How does a small protein hold on to a helical surface where oily, polar and charged side chains lie side by side? It has to cover the nonpolar groups while leaving the polar ones with either water or a new partner. That is the problem posed by this site on Mobile mystery protein A, from Pseudomonadota, and the design facing it is a 69-residue minibinder with two helices.

The target sequence: MNKFTEETRIRQVDEGLAVWRKANLPRRPPQGWIKTIRMALGMTSSALAQRVGDVSDSAIRKLELAEAEDAITLASLRRVAEALDCELQYALIPRQPLKQMLSEQASIVAGKQMERVSHTMALEDQKVRDSVTMAQKKLLVESLLAGSKRRLW

The starting binder: SEELIELLEENAKVIERGIENFEEELEIFLENSSGDSEEDEDELEDIIDFYGDLIESNIRFFEFLSRQL

Predicted starting complex, target first:
């Protein structure tokens, strides 16, 4: 895969996730969505169990507790969501765009590589030494981003 | 609301660009491939899976948002 194709795919993912970020969906309620929706509809745990099929009302209450503790499986959550006539949708929202995440990681890796090749340059001026180090790091970052992304992790 | 309409418009552009990028990457693949190797089959599958799955996910979110109108 060439550089143009890799950049296009990263941008495609980032643009879609930007829509999710702008939607600003609420975090789940402390008691979980299953219980919140079931109670708003006036359903008992038994009524929801019948809609799910092949589960008891105590299983429903256990799933509600599991959701509240972030211990429920996606499969179970999706199955109960369908019984509530709801669609489970989710995304992992990066704290920064993936493109920026790659740039920051390349800077970290470049810094580590420069530390391993610890050479004291024989220069009289600290500003010159700092400028050469900064230029060398910038070139290394560019090299890392131009190469296989596998090397960044 | 106007915010929701703007979000739907942005999402629609993501889907449109995804289709365009899929078609472009597929065209590049077909121009550079004989279709006779396992590597060519793997690359084609990768293109289809990446764009197919991602565009479908974008469309599902578009449908979710549009039901709020």
């Amino acid at each position: 895969m060439n550089k143009f194709t890799e950049e296009t795919r990263i941008r495609q993912v980032d643009e879609g996730l930007a829509v999710w970020r702008k939607a600003n969906l609420p975090r789940r309620p402390p008691q979980g969505w299953i219980k919140t929706i079931r109670m708003a509809l006036g359903m008992t745990s038994s009524a929801l169990a019948q809609r799910v099929g092949d589960v008891s009302d105590s299983a429903i209450r256990k799933l509600e507790l599991a959701e509240a503790e972030d211990a429920i499986t996606l499969a179970s959550l999706r199955r109960v969501a369908e019984a509530l006539d709801c669609e489970l949708q989710y995304a992992l929202i990066p704290r920064q765009p993936l493109k920026q995440m790659l740039s920051e990681q390349a800077s970290i890796v470049a810094g580590k590589q420069m530390e391993r090749v610890s050479h004291t340059m024989a220069l009289e001026d600290q500003k010159v030494r700092d400028s050469v180090t900064m230029a060398q790091k910038k070139l290394l970052v560019e090299s890392l981003l131009a190469g296989s992304k596998r090397r960044l992790w | 609301s106007e915010e929701l309409i703007e979000l739907l418009e942005e999402n629609a552009k993501v889907i449109e660009r995804g289709i365009e990028n899929f078609e472009e990457e597929l065209e590049i693949f077909l121009e550079n491939s004989s279709g006779d190797s396992e590597e060519d089959e793997d690359e084609l599958e990768d293109i289809i899976d990446f764009y197919g799955d991602l565009i479908e996910s974008n469309i599902r979110f578009f449908e979710f948002l549009s039901r709020q109108l």

All structures here are computed rather than measured, and every effect on binding is a model's judgment of the predicted interface. Mutations are always in the binder, and each candidate is built on and compared with the parent sequence, the best design up to that point.

Q: What happens with N21M, which swaps an amide in the first helix for a nonpolar side chain?

A: Computed binding goes down. N21 rests against target T8 and hydrogen-bonds to target Q12, and methionine keeps only the T8 contact. Binder E10 and V14 lose contacts too, so the amide's bond may help seat the helix.

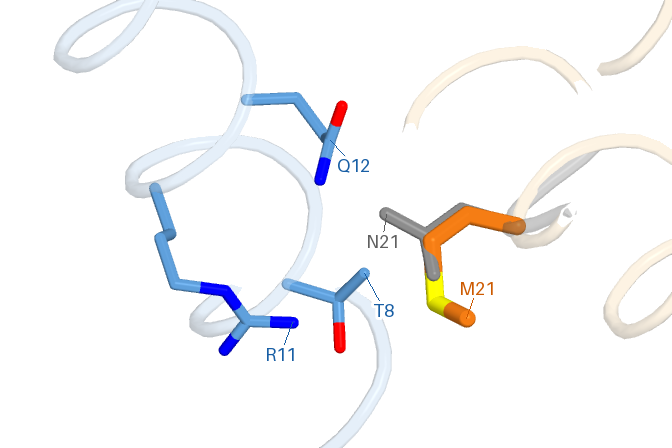
N21M near target T8, R11 and Q12, with the old side chain in gray, the new one in orange and target residues in blue. Each close-up shows one of several predicted models, with close polar atoms joined by dashes; a bond that most other predictions lack is treated as absent in the text.

Q: How does L7F fare, near the start of the same helix?

A: It is predicted to bind far worse. Leucine lies against target K22 and A23, whereas the phenylalanine version cannot be placed reliably on the target. The ring may be too bulky for this spot.

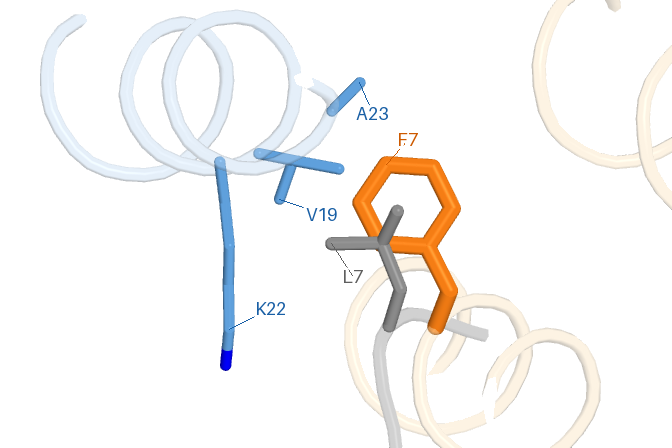
L7F beside target V19, K22 and A23.

Q: What about G18L, which adds a side chain midway along the first helix?

A: The candidate underperforms badly in silico. G18 makes a backbone hydrogen bond with target Q12, and with leucine no dependable complex emerges. The helices probably pass too closely here to admit a large side chain.

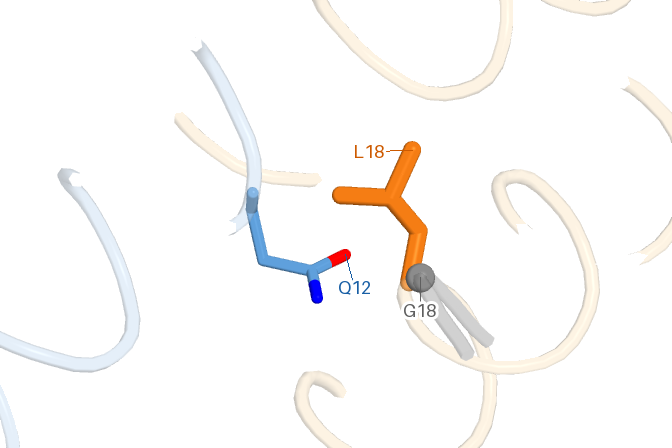
G18L with target Q12.

Q: What does E25L do by replacing an acid in the first helix with leucine?

A: Computed binding drops sharply. E25 touches target T5 and forms a salt bridge with target R9. Leucine cannot pair with that positive charge, which may be why the binder's position becomes uncertain.

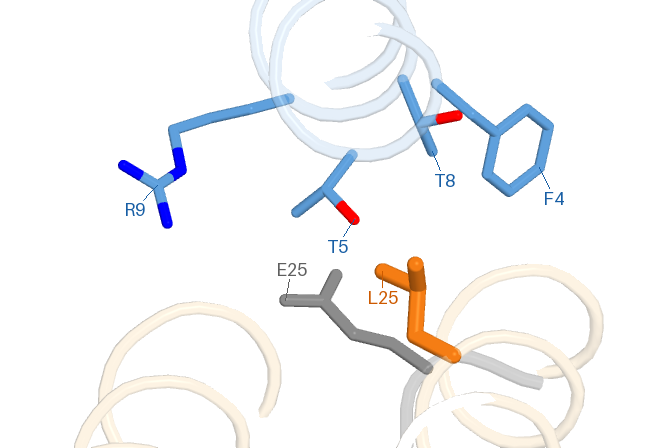
E25L among target F4, T5, T8 and R9.

Q: In the second helix, how does F61E compare with the parent sequence?

A: It is predicted to bind much worse. F61 covers a nonpolar patch formed by target V19, W20 and A23, and the mutant has no convincing bound arrangement. Burying a carboxylate there would probably cost it water without supplying a partner.

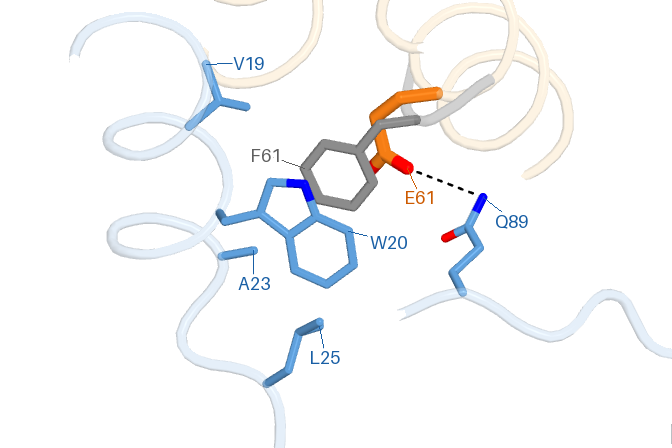
F61E facing target V19, W20 and A23.

Q: What follows from R17K, an exchange of positive residues in the first helix?

A: Computed binding is essentially unchanged. Both side chains form a salt bridge with target E15, suggesting that charge matters more than shape here. The parent sequence keeps R17.

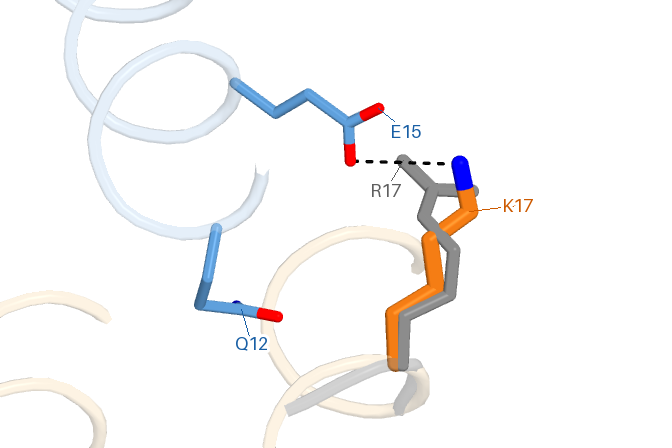
R17K next to target Q12 and E15.

Q: How does G18A+N21G+F50M+F61L do, with mutations in both helices?

A: It underperforms by a wide margin in silico. In the parent, G18 and N21 bond to target Q12, F50 lies on target R9 and V13, and F61 covers the nonpolar patch. The candidate gives no trustworthy complex to compare, and no single mutation can take the blame.

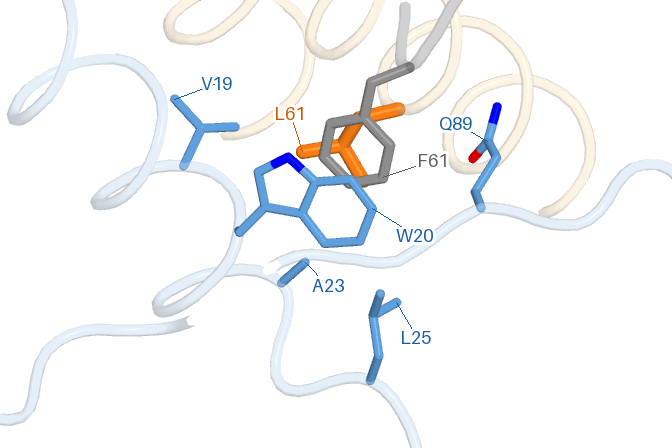
F61L near target V19, W20 and A23.

Q: What is the effect of E24L, from acid to leucine in the first helix?

A: Computed binding goes up. Both side chains sit against target F4, but leucine presumably offers the aromatic ring a more suitable, oily neighbor. E24L is carried forward into the parent sequence.

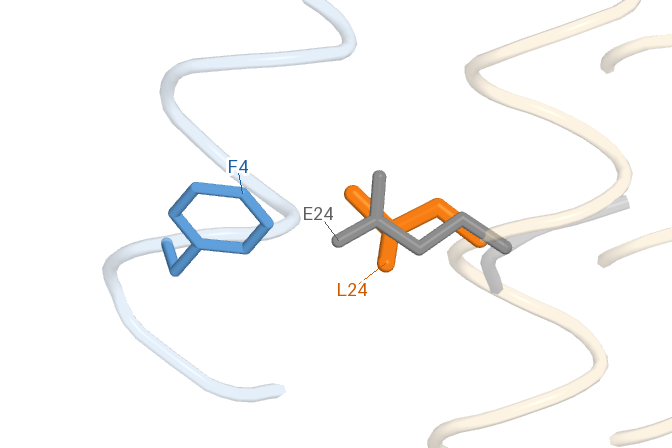
E24L beside target F4.

Q: And F50W, which enlarges an aromatic ring in the second helix?

A: This candidate is predicted to bind worse. Tryptophan still meets target R9 and V13, but binder D46 loses its salt bridge to R9, binder L54 leaves V13, and binder E10 leaves target V19. The larger ring seems to fit at the expense of other contacts.

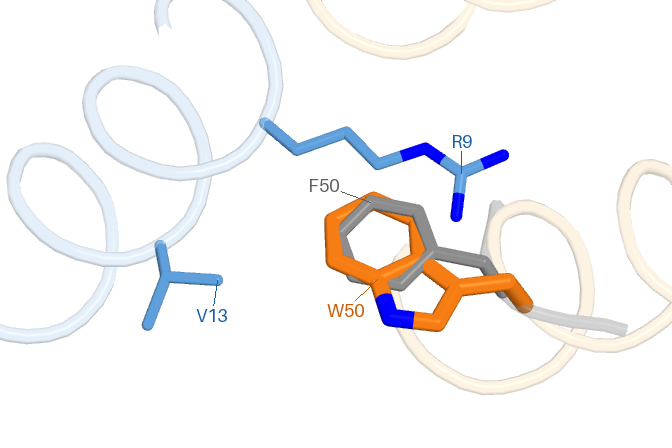
F50W with target R9 and V13.

Q: What comes of K13S+L30E+D46E+Y51W, spread over both helices?

A: It outperforms the parent sequence in silico. Binder Y51 touches target R9, and W51 also reaches target Q12, while E46 preserves the salt bridge that D46 makes with R9. Positions 13 and 30 have no consistent target contact before or after.

The broader ring may help, though no candidate isolates it. Some contacts also disappear: binder V14 with target G16, binder F50 with target V13, and the backbone bond between binder G18 and target Q12. All four mutations are carried forward.

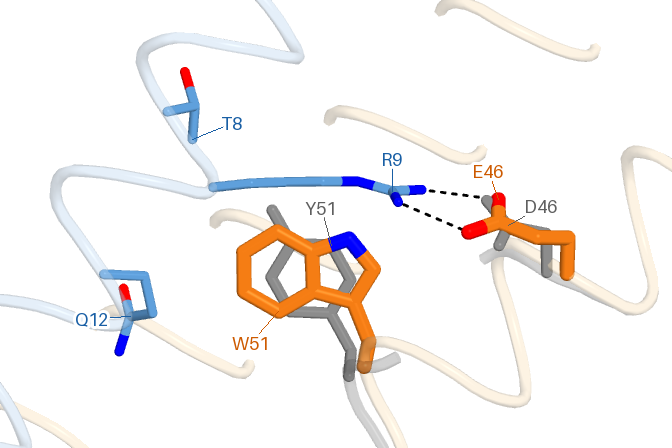
Y51W and D46E near target T8, R9 and Q12.

Q: How does F61W fare, with a larger ring in the second helix?

A: Computed binding falls. In this parent F61 contacts target V19 and W20, whereas tryptophan retains only W20. Its shape apparently suits the patch less well.

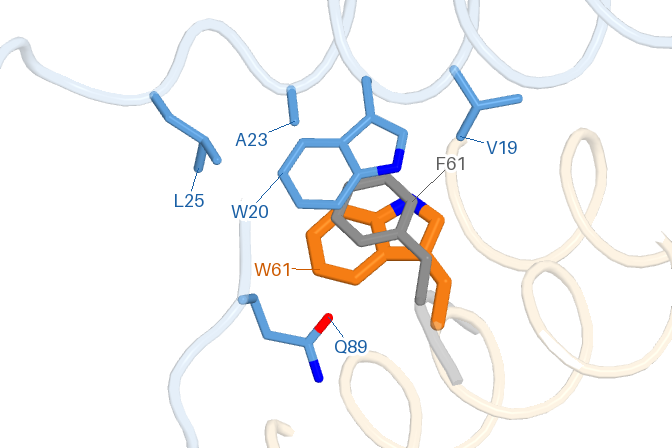
F61W facing target V19, W20 and A23.

Q: What about R17M+N21Q+I28N+F64M, mostly in the first helix?

A: It is predicted to bind far worse. M17 loses the salt bridge to target E15, Q21 keeps target T8 but loses the hydrogen bond to target Q12, and N28 gives up isoleucine's contact with target F4. M64 sits closer against target L25 and binder R60 gains a backbone hydrogen bond to target Q89, apparently without making up for those losses. The individual effects cannot be separated.

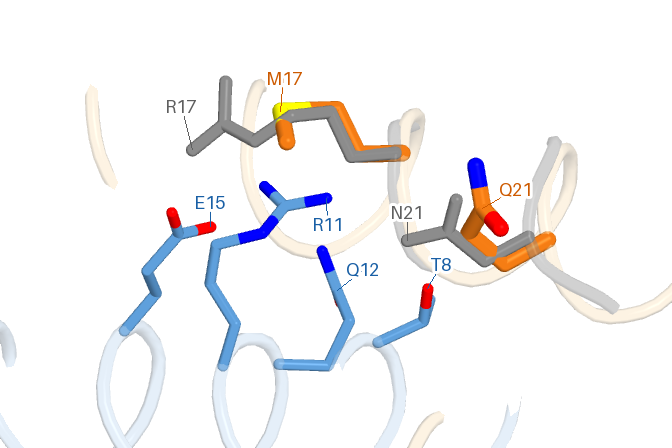
N21Q and R17M with target T8, R11, Q12 and E15.

Q: What does E10D+E25D+I47Y+L54Y do, shortening acids in the first helix and adding rings to the second?

A: Computed binding goes down steeply, and the model cannot settle where the binder sits. In the parent, E10 and E25 pair with target K22 and R9, I47 grazes R9, and L54 lies against target Q12 and V13. Shorter acids may fall short of their partners, or the tyrosines may crowd the interface.

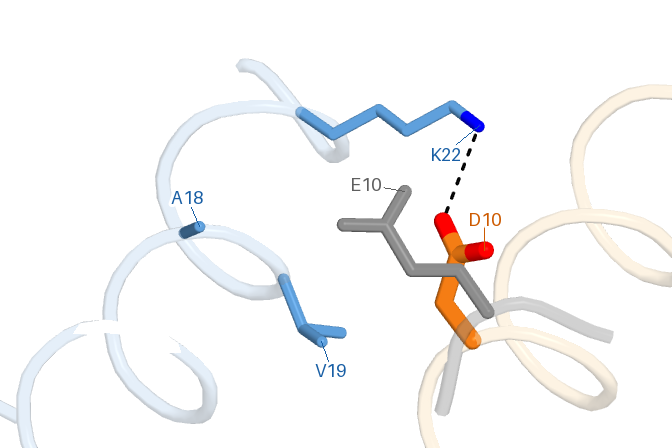
E10D beside target A18, V19 and K22.

Q: How does F61H compare, with a smaller and more polar ring?

A: It underperforms severely in silico. Histidine touches target V19 and W20 just as phenylalanine does, so the contacts alone do not explain the result. Its polarity is plausibly a poor match for this patch.

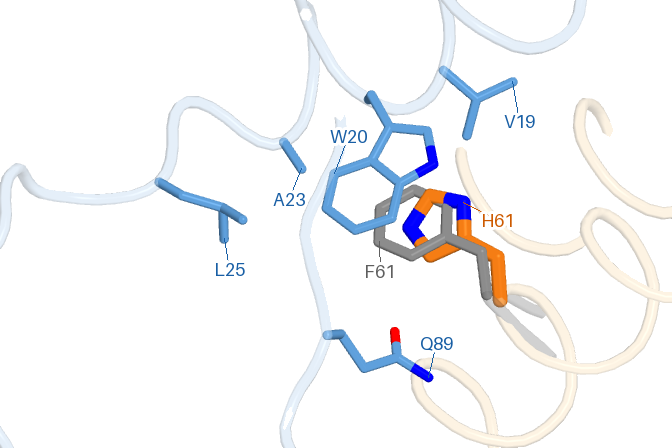
F61H near target V19, W20 and A23.

Q: What happens with N21D, which turns the amide into an acid of similar size?

A: The candidate is predicted to bind worse. Aspartate stays against target T8 and gains a salt bridge to target R11, but the hydrogen bond to target Q12 is gone. Methionine loses that bond too, which suggests that it is worth more here than the new charge pair.

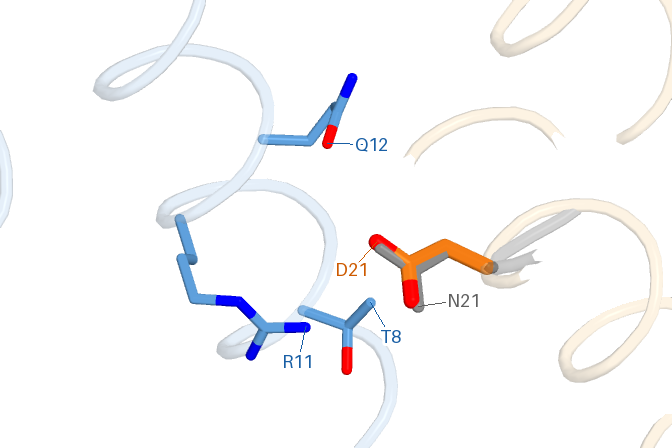
N21D among target T8, R11 and Q12.

Q: And L7M, which replaces a branched side chain with a flexible one?

A: Computed binding drops a long way. Methionine keeps leucine's contact with target A23 but loses target K22, while binder V14 regains target G16. Together with L7F, this suggests that leucine's shape matters, although the contact changes look modest for so large a loss.

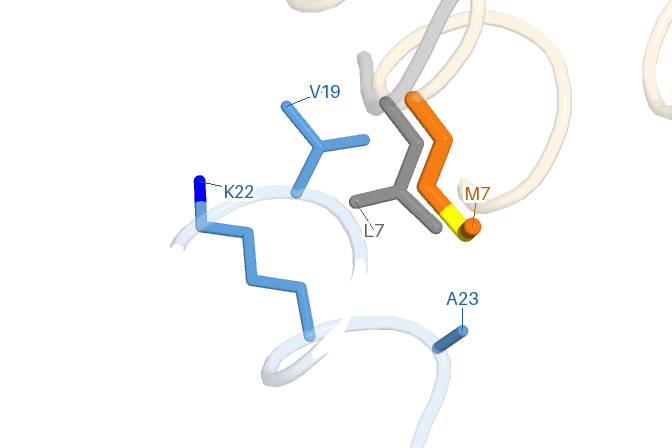
L7M beside target V19, K22 and A23.

Q: What results from N11A+R17K+E25R+F61W, across both helices?

A: It is predicted to bind much worse, with no reliable placement on the target. In the parent, N11 and F61 touch target V19, while R17 and E25 pair with target E15 and R9. Arginine at position 25 could repel R9, and F61W already underperforms alone, but each mutation's share is unknown.

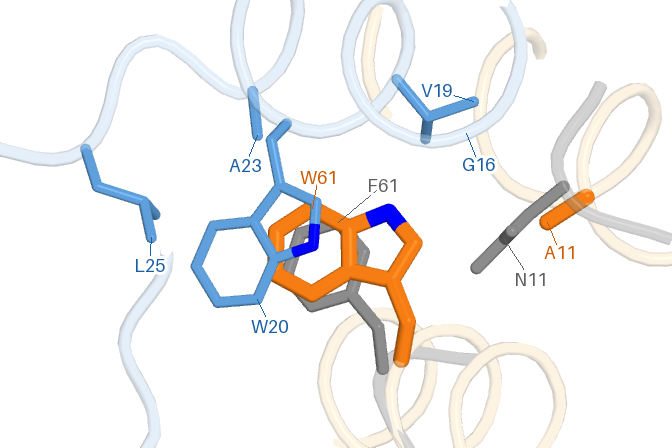
F61W and N11A, with the variant laid onto the earlier design's pose, near target G16, V19, W20 and A23.

Q: What does N11S do, with a smaller polar residue in the first helix?

A: It outperforms the parent sequence in silico. Serine keeps asparagine's contact with target V19, and binder F61 now reaches target A23 again. The smaller side chain may let that ring settle onto its patch. N11S is carried forward.

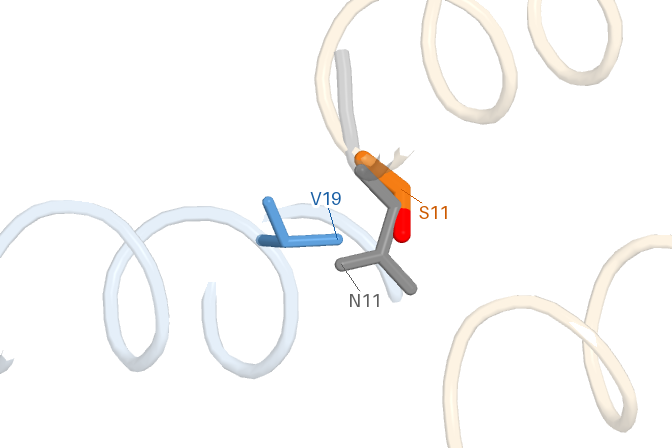
N11S next to target V19.

The best design overall carries N11S+K13S+E24L+L30E+D46E+Y51W. It is predicted to bind far better than the starting binder, and its interface is modelled with confidence.

Its sequence: SEELIELLEESASVIERGIENFELELEIFEENSSGDSEEDEDELEEIIDFWGDLIESNIRFFEFLSRQL

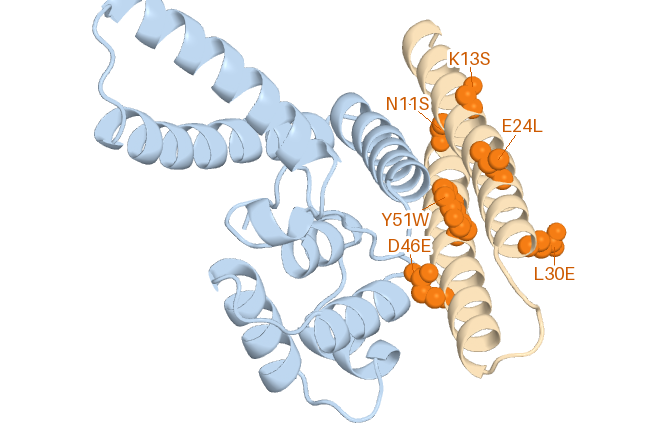
The whole final complex, with the target in pale blue, the binder in pale orange and the side chains that differ from the start as orange spheres.

The predictions favor well-fitted nonpolar side chains at both ends of this site. At one end, binder F61 covers target V19, W20, A23 and L25, supported by leucine at position 7, a small serine at 11 and phenylalanine at 64. At the other, binder L24 and I28 meet target F4. In between, binder F50, W51 and L54 line the target's stretch from T8 to V13, binder N21 offers an amide to target Q12, and glycine at 18 appears to leave room for a close approach.

They also favor complementary charges: glutamate at binder positions 25 and 46 for target R9, and arginine or lysine at 17 for target E15. Binder E10 and R67 pair with target K22 and E87, though neither is tested alone. The changes to avoid, by these predictions, are extra bulk at 18 or 50, replacing the leucine at 7 or the asparagine at 21, removing the acid at 25, and putting a charged, polar or oversized side chain at 61.